The most distinctive feature of this site was an arginine in a short loop between two stretches of β-strand, a long, positively charged side chain with greasy strand residues close by. The target was a bacterial PaaI family thioesterase, a member of a family of enzymes that cleave thioester bonds. The binder was an 88-residue minibinder made of three helices. Both the structures and the outcomes described here were model predictions, and experiments might show something different.

Target sequence: MLAKMLRGEAPPPPIAQTLGFVWTVVEPGRAVCEMEAAPRLGNLVGALHGGVLCTLADAAMGAAHAAMLADGESNTTVELKINFLRPVQKGRLRAVATVLKQGRSLAYAECEVQDQDQELVAKVSGTFIVLRGPAPGPDLGADRS
Starting binder sequence: GKVKLPPVPEDATPADLRAALASLLAYGDDDEPVPPEEEIATARQFEKQFPKLVKQVRKNLGPDAEAEVSYYKSIFYLIVDTLIANAQ

The two are predicted to dock like this:
Amino acid sequence: MLAKMLRGEAPPPPIAQTLGFVWTVVEPGRAVCEMEAAPRLGNLVGALHGGVLCTLADAAMGAAHAAMLADGESNTTVELKINFLRPVQKGRLRAVATVLKQGRSLAYAECEVQDQDQELVAKVSGTFIVLRGPAPGPDLGADRS
Amino acid sequence: GKVKLPPVPEDATPADLRAALASLLAYGDDDEPVPPEEEIATARQFEKQFPKLVKQVRKNLGPDAEAEVSYYKSIFYLIVDTLIANAQ
């Protein structure tokens, strides 16, 4: 799926179409997402909504990790943390993601979101997990209370 | 090598939940990844031990800890359930 999208043989996922971002680099352990900050994505005071930056970084980190995986494997985000370091009102954004550590099933990645002047807008880290079968097992099991 | 949770401290706090999660997340060495059987054994060990740690944190801090407890429980069981499902 990811490879087909990059070759232009499949459409980008709906969230990428909705927010207007694209993957410009995807390779094992590294990816770049880019987008234009747009007024329709602003918060009440006209700055780009922080959730948009979070989505852009998550998409970059997710692709960097997915590109390391075997056929039939997929991934999902376990958690992420974002620090918002500079407000954005307009201009081009780049989310540069790197997988720093990969175990058998768990990976740690970081992402820097930069504006068109290469100033750091946000710093993000996240944990990703490989999916190799059907969705996680039955509902919450014993001793989850 | 295998990751083991230490005995539950009597003075357990949410920091101990974070430390347990970090142990479960043992990202491993890219050159020497954890074998599947060790990963599953670790997941099942944590499945047995983590509720005891949660119980002790709740005992020590009561309702004041519930937001952090809920947060770490959600992440912990997402990982454990996924690791177990991956083995099927």
């Amino acid at each position: 799926m990811l490879a087909k999208m990059l070759r232009g043989e499949a459409p980008p996922p709906p969230i990428a179409q909705t927010l207007g971002f694209v993957w410009t680099v995807v390779e094992p352990g590294r990816a770049v997402c880019e987008m234009e900050a747009a007024p329709r994505l602003g918060n009440l005071v006209g700055a780009l909504h922080g959730g948009v930056l979070c989505t852009l970084a998550d998409a970059a980190m997710g692709a960097a990790h997915a590109a390391m995986l075997a056929d039939g494997e997929s991934n999902t985000t376990v958690e992420l943390k974002i620090n918002f370091l500079r407000p954005v009102q307009k201009g081009r954004l780049r989310a540069v993601a790197t997988v720093l550590k990969q175990g058998r099933s768990l990976a740690y990645a970081e992402c820097e979101v930069q504006d068109q002047d290469q100033e750091l807008v946000a710093k993000v880290s996240g944990t990703f997990i490989v999916l190799r079968g059907p969705a996680p097992g039955p509902d919450l099991g014993a001793d989850r209370s | 090598g295998k990751v083991k949770l230490p005995p539950v401290p009597e003075d357990a706090t949410p920091a101990d939940l974070r430390a347990a999660l970090a142990s479960l997340l043992a990202y491993g060495d890219d050159d020497e990844p954890v074998p599947p059987e060790e990963e599953i054994a670790t997941a099942r060990q944590f499945e047995k031990q983590f509720p005891k740690l949660v119980k002790q944190v709740r005992k020590n801090l009561g309702p004041d800890a519930e937001a952090e407890v809920s947060y770490y429980k959600s992440i912990f069981y997402l990982i454990v359930d996924t690791l177990i499902a991956n083995a099927q």

The loop arginine was R104 of the target. Around it lay K101, Q102 and G103 on one side and L106, A107 and Y108 on the other, with T127, I129, V130 and L131 on neighboring strands. A second arginine, R144, stood near the end of the target chain. In the starting design, helix 1 of the binder met the R104 region through L25, Y27 and G28, and D30 followed in the loop after it. On helix 2, E39 formed a salt bridge with R104 and E47 formed one with R144. Helix 3 placed L78, I79, T82 and L83 against V78, L106 and I129, while its N86 side chain hydrogen-bonded to the backbone of V130 and R132. This design was the first baseline.

The first variant carried L25K + I79R, and its predicted affinity was lower than that of the baseline. L25, on helix 1, had rested against L106 and T127, and I79, on helix 3, against V78 and L106. The model gave no reliable placement for the variant, so its new contacts were unknown. Both substitutions put a positive charge where a nonpolar side chain had met largely nonpolar target residues, which probably cost favorable burial. The pair was not separated, and the baseline stood.

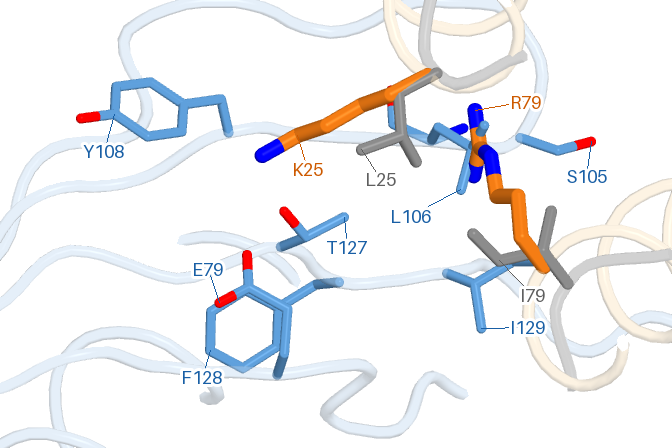
L25K + I79R laid onto the earlier design's pose, with the old side chains in gray, the new ones in orange and target residues including L106, T127 and I129 in blue. In every panel, a dashed line is a polar contact in that particular model; the description keeps to bonds found in a majority of the models.

The next variant, P33D + L83W, was also computed to be unfavorable relative to the baseline. P33 sat in the loop after helix 1 and had no lasting contact with the target. L83, on helix 3, had lain against I129. No dependable pose was obtained for the variant. Tryptophan is much larger than leucine and may not have fitted beside I129, but P33D could have contributed as well. The starting design was kept.

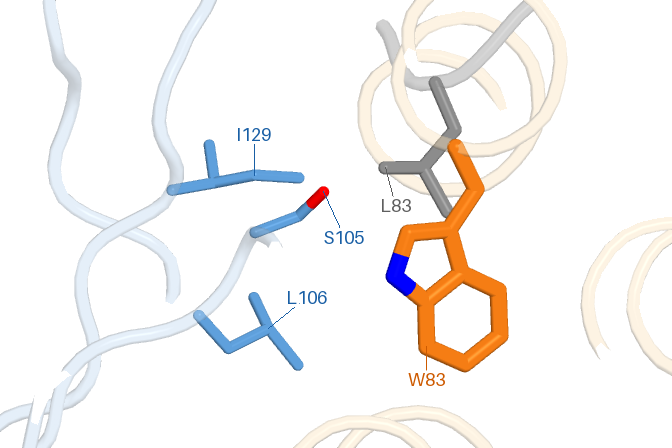
L83W on helix 3 of the binder, shown with S105, L106 and I129 of the target.

With Y27F + D30R, predicted affinity was again lower. Y27, at the end of helix 1, had touched K101, L106, A107 and Y108, with a side-chain hydrogen bond to T127 and a backbone one to G103. The D30 side chain had hydrogen-bonded to the backbone of Q102. The predicted position of this variant was too uncertain to read contacts from. Phenylalanine lacks the hydroxyl needed for the bond to T127, and D30R replaced a negative charge with a positive one close to K101 and R104. Either change could have been harmful, and the variant did not show which was. The baseline did not move.

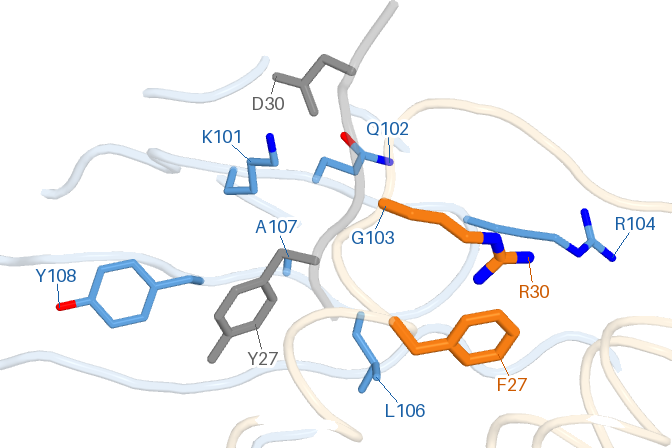
Y27F + D30R laid onto the earlier design's pose, with K101, Q102, R104, L106 and Y108 among the target residues drawn.

The variant I75P had a lower predicted affinity than the baseline. I75, on helix 3, had only grazed V78 and E79 of the target, so lost contact alone seemed a thin explanation. Proline is poorly tolerated within helices, and the likelier cause was disturbance of helix 3, which carried many of the binder's other contacts. The model did not settle on a pose, and the substitution was not carried forward.

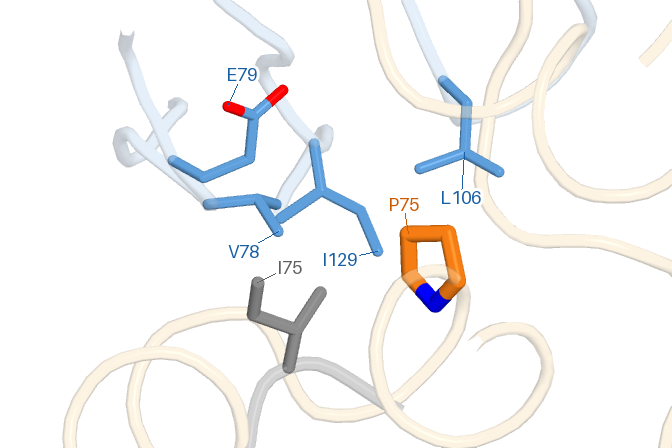
I75P laid onto the earlier design's pose, near V78, E79, L106 and I129 of the target.

E39F + Y71N was likewise computed to be unfavorable. E39, on helix 2, had paired its charge with R104 and hydrogen-bonded to S105, through both the side chain and the backbone of that residue. Y71, on helix 3, had made only slight contact with E79. Where the new side chains would have settled could not be told with confidence. Phenylalanine cannot form a salt bridge, so the loss of E39's charge opposite R104 was a plausible reason, although Y71N was never tested separately. The baseline remained the starting design.

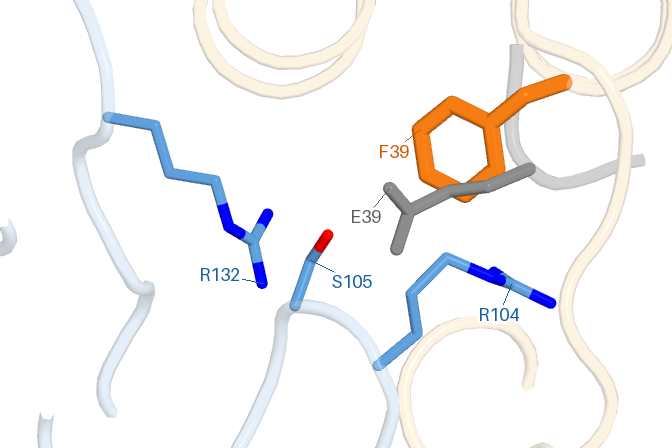
E39F on helix 2 of the binder, shown with R104, S105 and R132 of the target.

For P51K, predicted affinity was higher than for the baseline. P51, on helix 2, had made no steady contact with the target, whereas the K51 side chain hydrogen-bonded to the backbone of D143. Other contacts shifted too: the backbones of Y27 and G28 gained hydrogen bonds to R104, S105 and L106, while P36 and E39 lost some of their contact with R104 and S105. The new polar contact near D143 may have helped, but so may the rearrangement around R104. This variant became the baseline, and K51 was carried forward.

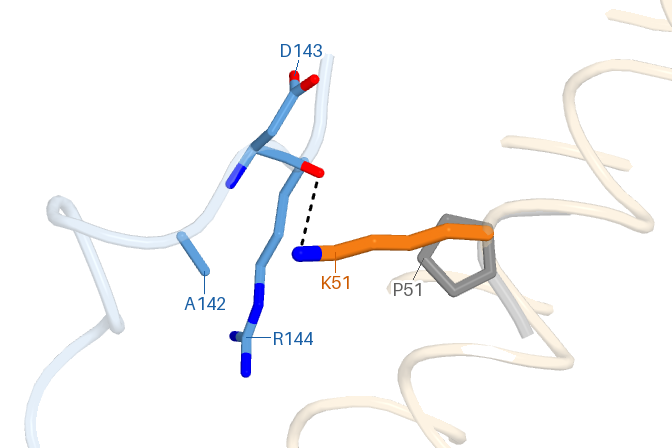
P51K on helix 2 of the binder, shown with A142, D143 and R144 of the target.

G28L + N86D was tried on this new baseline, and its predicted affinity was far lower. G28, on helix 1, had formed backbone hydrogen bonds with S105 and L106. N86, near the end of helix 3, had hydrogen-bonded through its side chain to the backbone of V130 and R132 and had also lain against R132. The variant had no trustworthy pose. The substitutions added bulk at a tight backbone contact and a negative charge at a neutral, polar one; both were possible causes, and this variant could not tell them apart. The baseline kept G28 and N86.

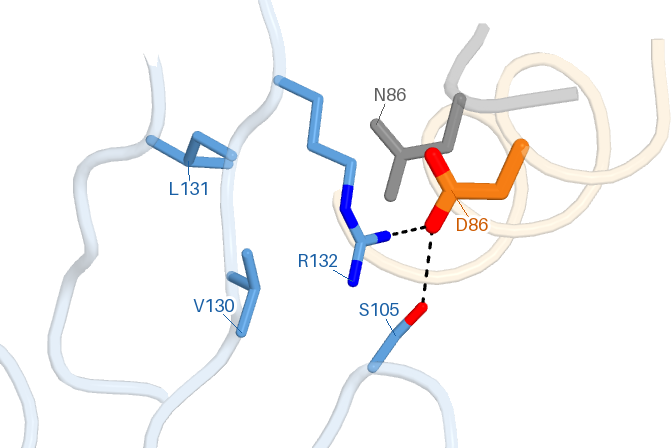
N86D near the end of helix 3 of the binder, shown with S105, V130, L131 and R132 of the target.

L21F left predicted affinity essentially unchanged. L21, on helix 1, had no steady target contact, while F21 reached T127. L25 gained contact with A107 and Y108, but G28 lost its backbone hydrogen bonds to S105 and L106, and Y27's backbone bonding to R104 was rearranged. The added aromatic surface may simply have been offset by the lost hydrogen bonds. L21 was retained in the baseline.

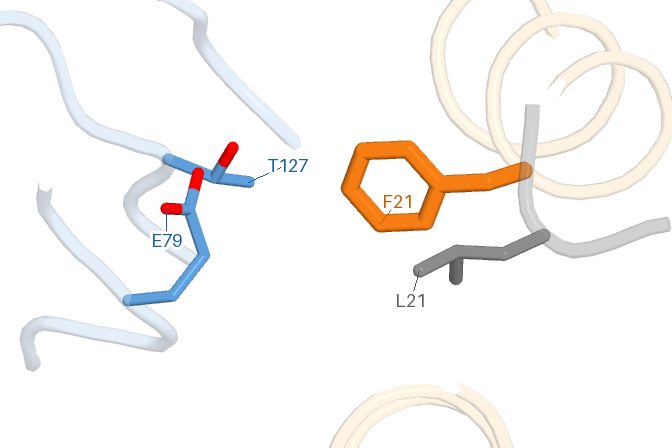
L21F on helix 1 of the binder, shown with E79 and T127 of the target.

L25M was computed to be favorable, with a plain gain over the baseline. The residue lay against L106 both before and after the substitution, so the listed contacts did not explain the gain. Methionine is nonpolar like leucine but more flexible, and it may have adapted better to the same surface. M25 joined K51 in the baseline.

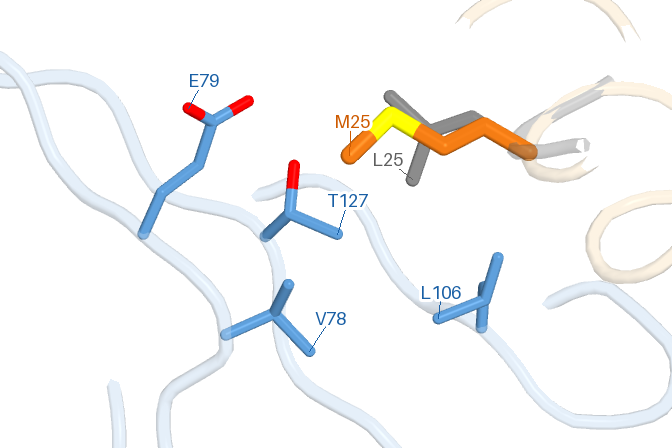
L25M on helix 1 of the binder, shown with V78, E79, L106 and T127 of the target.

K51E returned to the helix 2 position changed earlier, and predicted affinity was about the same as the baseline's. In this baseline K51 only brushed D143 and R144, and E51 made similarly light contact with R144. Reversing the charge therefore appeared to matter little, perhaps because neither side chain was firmly engaged. This also weakened the case that the earlier gain at this position depended on lysine in particular. K51 was kept.

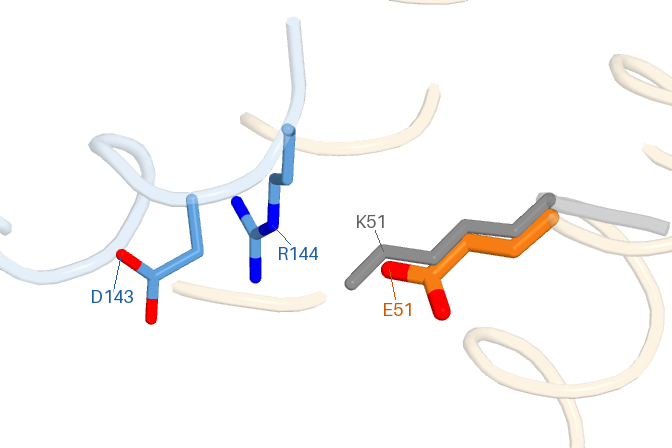
K51E on helix 2 of the binder, shown with D143 and R144 of the target.

N86L, a single substitution on helix 3, gave a far lower predicted affinity. N86 had hydrogen-bonded through its side chain to the backbone of V130 and R132 and rested against R132. Leucine cannot form side-chain hydrogen bonds, and that loss was the simplest explanation, though the variant's own pose was not resolved. The baseline retained N86.

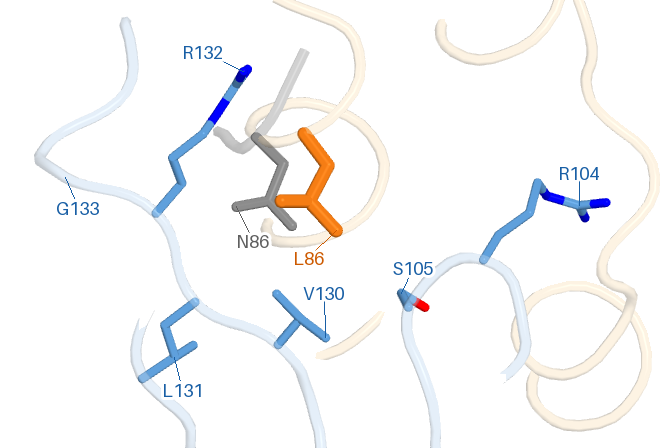
N86L near the end of helix 3 of the binder, shown with R104, S105, V130, L131, R132 and G133 of the target.

E47D + I79V produced no appreciable change in predicted affinity. On helix 2, D47 preserved the salt bridge with R144 that E47 had formed. On helix 3, V79 still lay against V78, as I79 had. Each substitution kept the chemical character of the original side chain while shortening it, which probably explains the small net effect, although opposing effects could not be excluded. The baseline was unaltered.

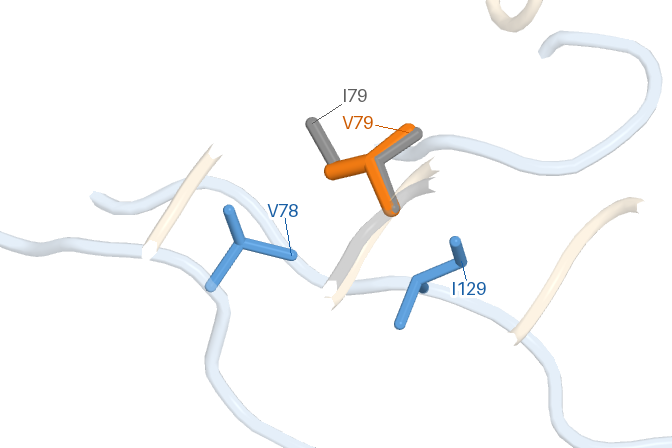
I79V on helix 3 of the binder, shown with V78 and I129 of the target.

Y27L had a lower predicted affinity than the baseline. Y27 had lain against R104 and hydrogen-bonded to it through its own backbone, whereas L27 had no steady target contact. The effects spread along helix 1: M25 lost its contact with L106, and G28 lost its backbone hydrogen bonds to S105 and L106. Leucine lacks tyrosine's aromatic ring and may have offered R104 too little surface to hold this end of the helix in place. Y27 stayed.

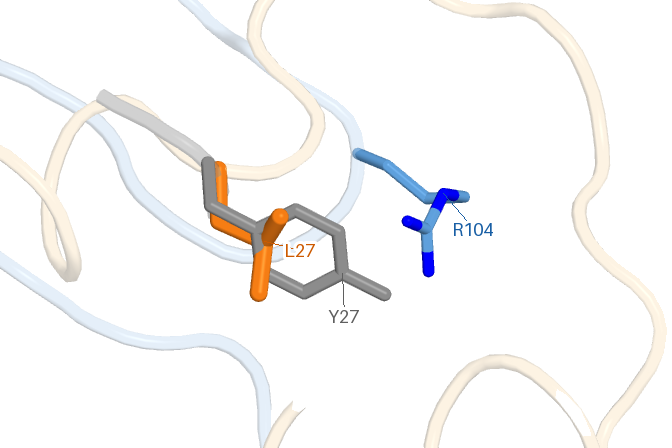
Y27L on helix 1 of the binder, shown with R104 of the target.

D30W was computed to be unfavorable as well. The loop backbone at this position hydrogen-bonded to R104 before and after the substitution, so those contacts did not account for the change. What disappeared was an acidic side chain beside a positively charged target residue, and the loss of that charge was a reasonable, if unproven, explanation. D30 remained in the baseline.

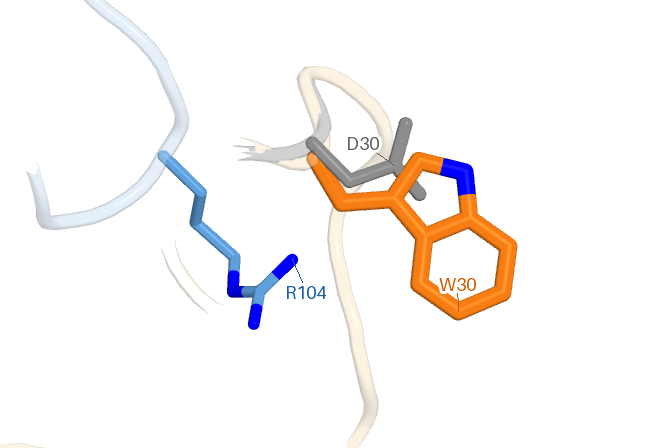
D30W in the loop after helix 1 of the binder, shown with R104 of the target.

N86A brought another large drop in predicted affinity. Alanine, like leucine, has no side-chain group able to replace the hydrogen bonds from N86 to the backbone of V130 and R132. Because alanine is small, excess bulk was an unlikely cause here, and the missing polar group was the reading that fitted both single substitutions. No pose was confidently predicted, and N86 was kept.

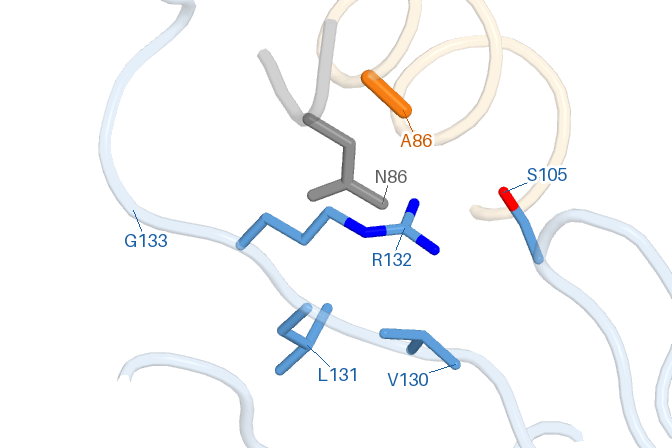
N86A near the end of helix 3 of the binder, shown with S105, V130, L131, R132 and G133 of the target.

D29F + Q49N gave a far higher predicted affinity than the baseline. D29, at the end of helix 1, had formed a salt bridge with K101. F29 gave that up but lay against K101, L106, A107 and Y108, and D30 next to it gained a salt bridge with R104. Position 49, on helix 2, had no steady target contact with either residue. The broad aromatic contact made by F29 was a likely source of the gain, but Q49N was not tested alone and its share remained open. Both substitutions entered the baseline.

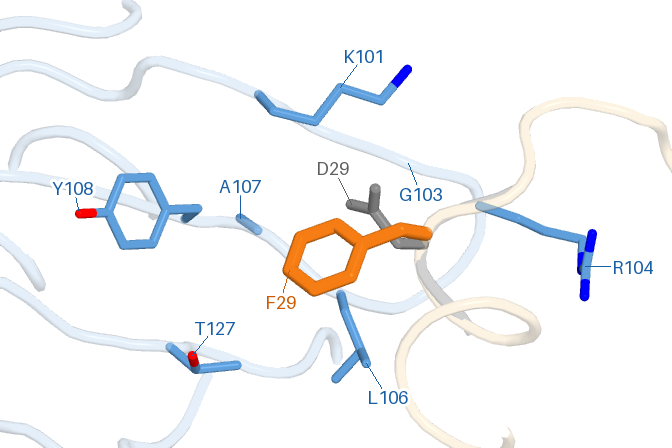
D29F at the end of helix 1 of the binder, shown with K101, G103, R104, L106, A107, Y108 and T127 of the target.

This last variant was the best design overall, with a predicted affinity far higher than that of the starting design. It carried L25M, D29F, Q49N and P51K.

Final binder sequence: GKVKLPPVPEDATPADLRAALASLMAYGFDDEPVPPEEEIATARQFEKNFKKLVKQVRKNLGPDAEAEVSYYKSIFYLIVDTLIANAQ

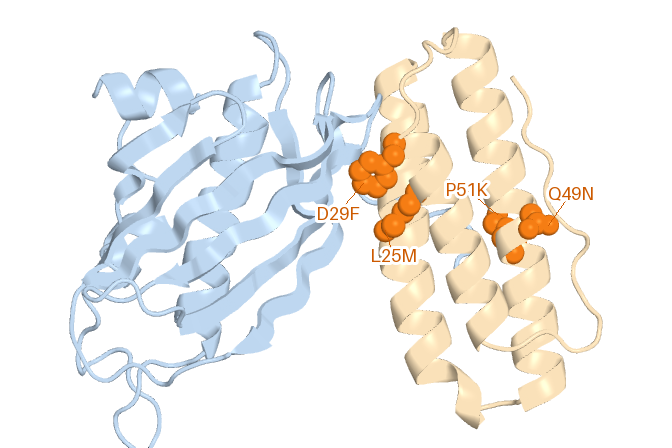
The whole final complex, with the target in pale blue, the binder in pale orange and the side chains that differ from the starting design as orange spheres.

Taken together, the predictions favored a binder that met the R104 loop with both acidic and aromatic groups. In the final model D30 and E39 formed salt bridges with R104, and D31 formed one with K101. Replacing D30 with tryptophan was unfavorable, and the less favorable variants with D30R and E39F pointed the same way, although each included a second substitution. Position 27 favored tyrosine: leucine was worse, and phenylalanine was worse in combination with D30R. Position 29 appeared to suit a large aromatic side chain that could cover L106, A107 and Y108, with the reservation about Q49N. Position 25 favored a flexible nonpolar side chain, and lysine there was a poor prospect, though it was tested only alongside I79R.

On helix 3, the clearest requirement was N86, whose side chain reached the backbone of V130 and R132. Both leucine and alanine were far worse, and aspartate did no better when paired with G28L. Position 79 tolerated isoleucine or valine against V78, while arginine appeared only in an unfavorable pair. Proline at position 75 was best avoided. At R144, an acidic residue at position 47 served well, whether glutamate or aspartate. Position 51 was more permissive: lysine improved on proline, and glutamate matched lysine. For this target, the predictions therefore favored acidic groups facing the arginines, nonpolar and aromatic surface over L106 and its neighbors, and an asparagine at position 86, and they disfavored losing any of these.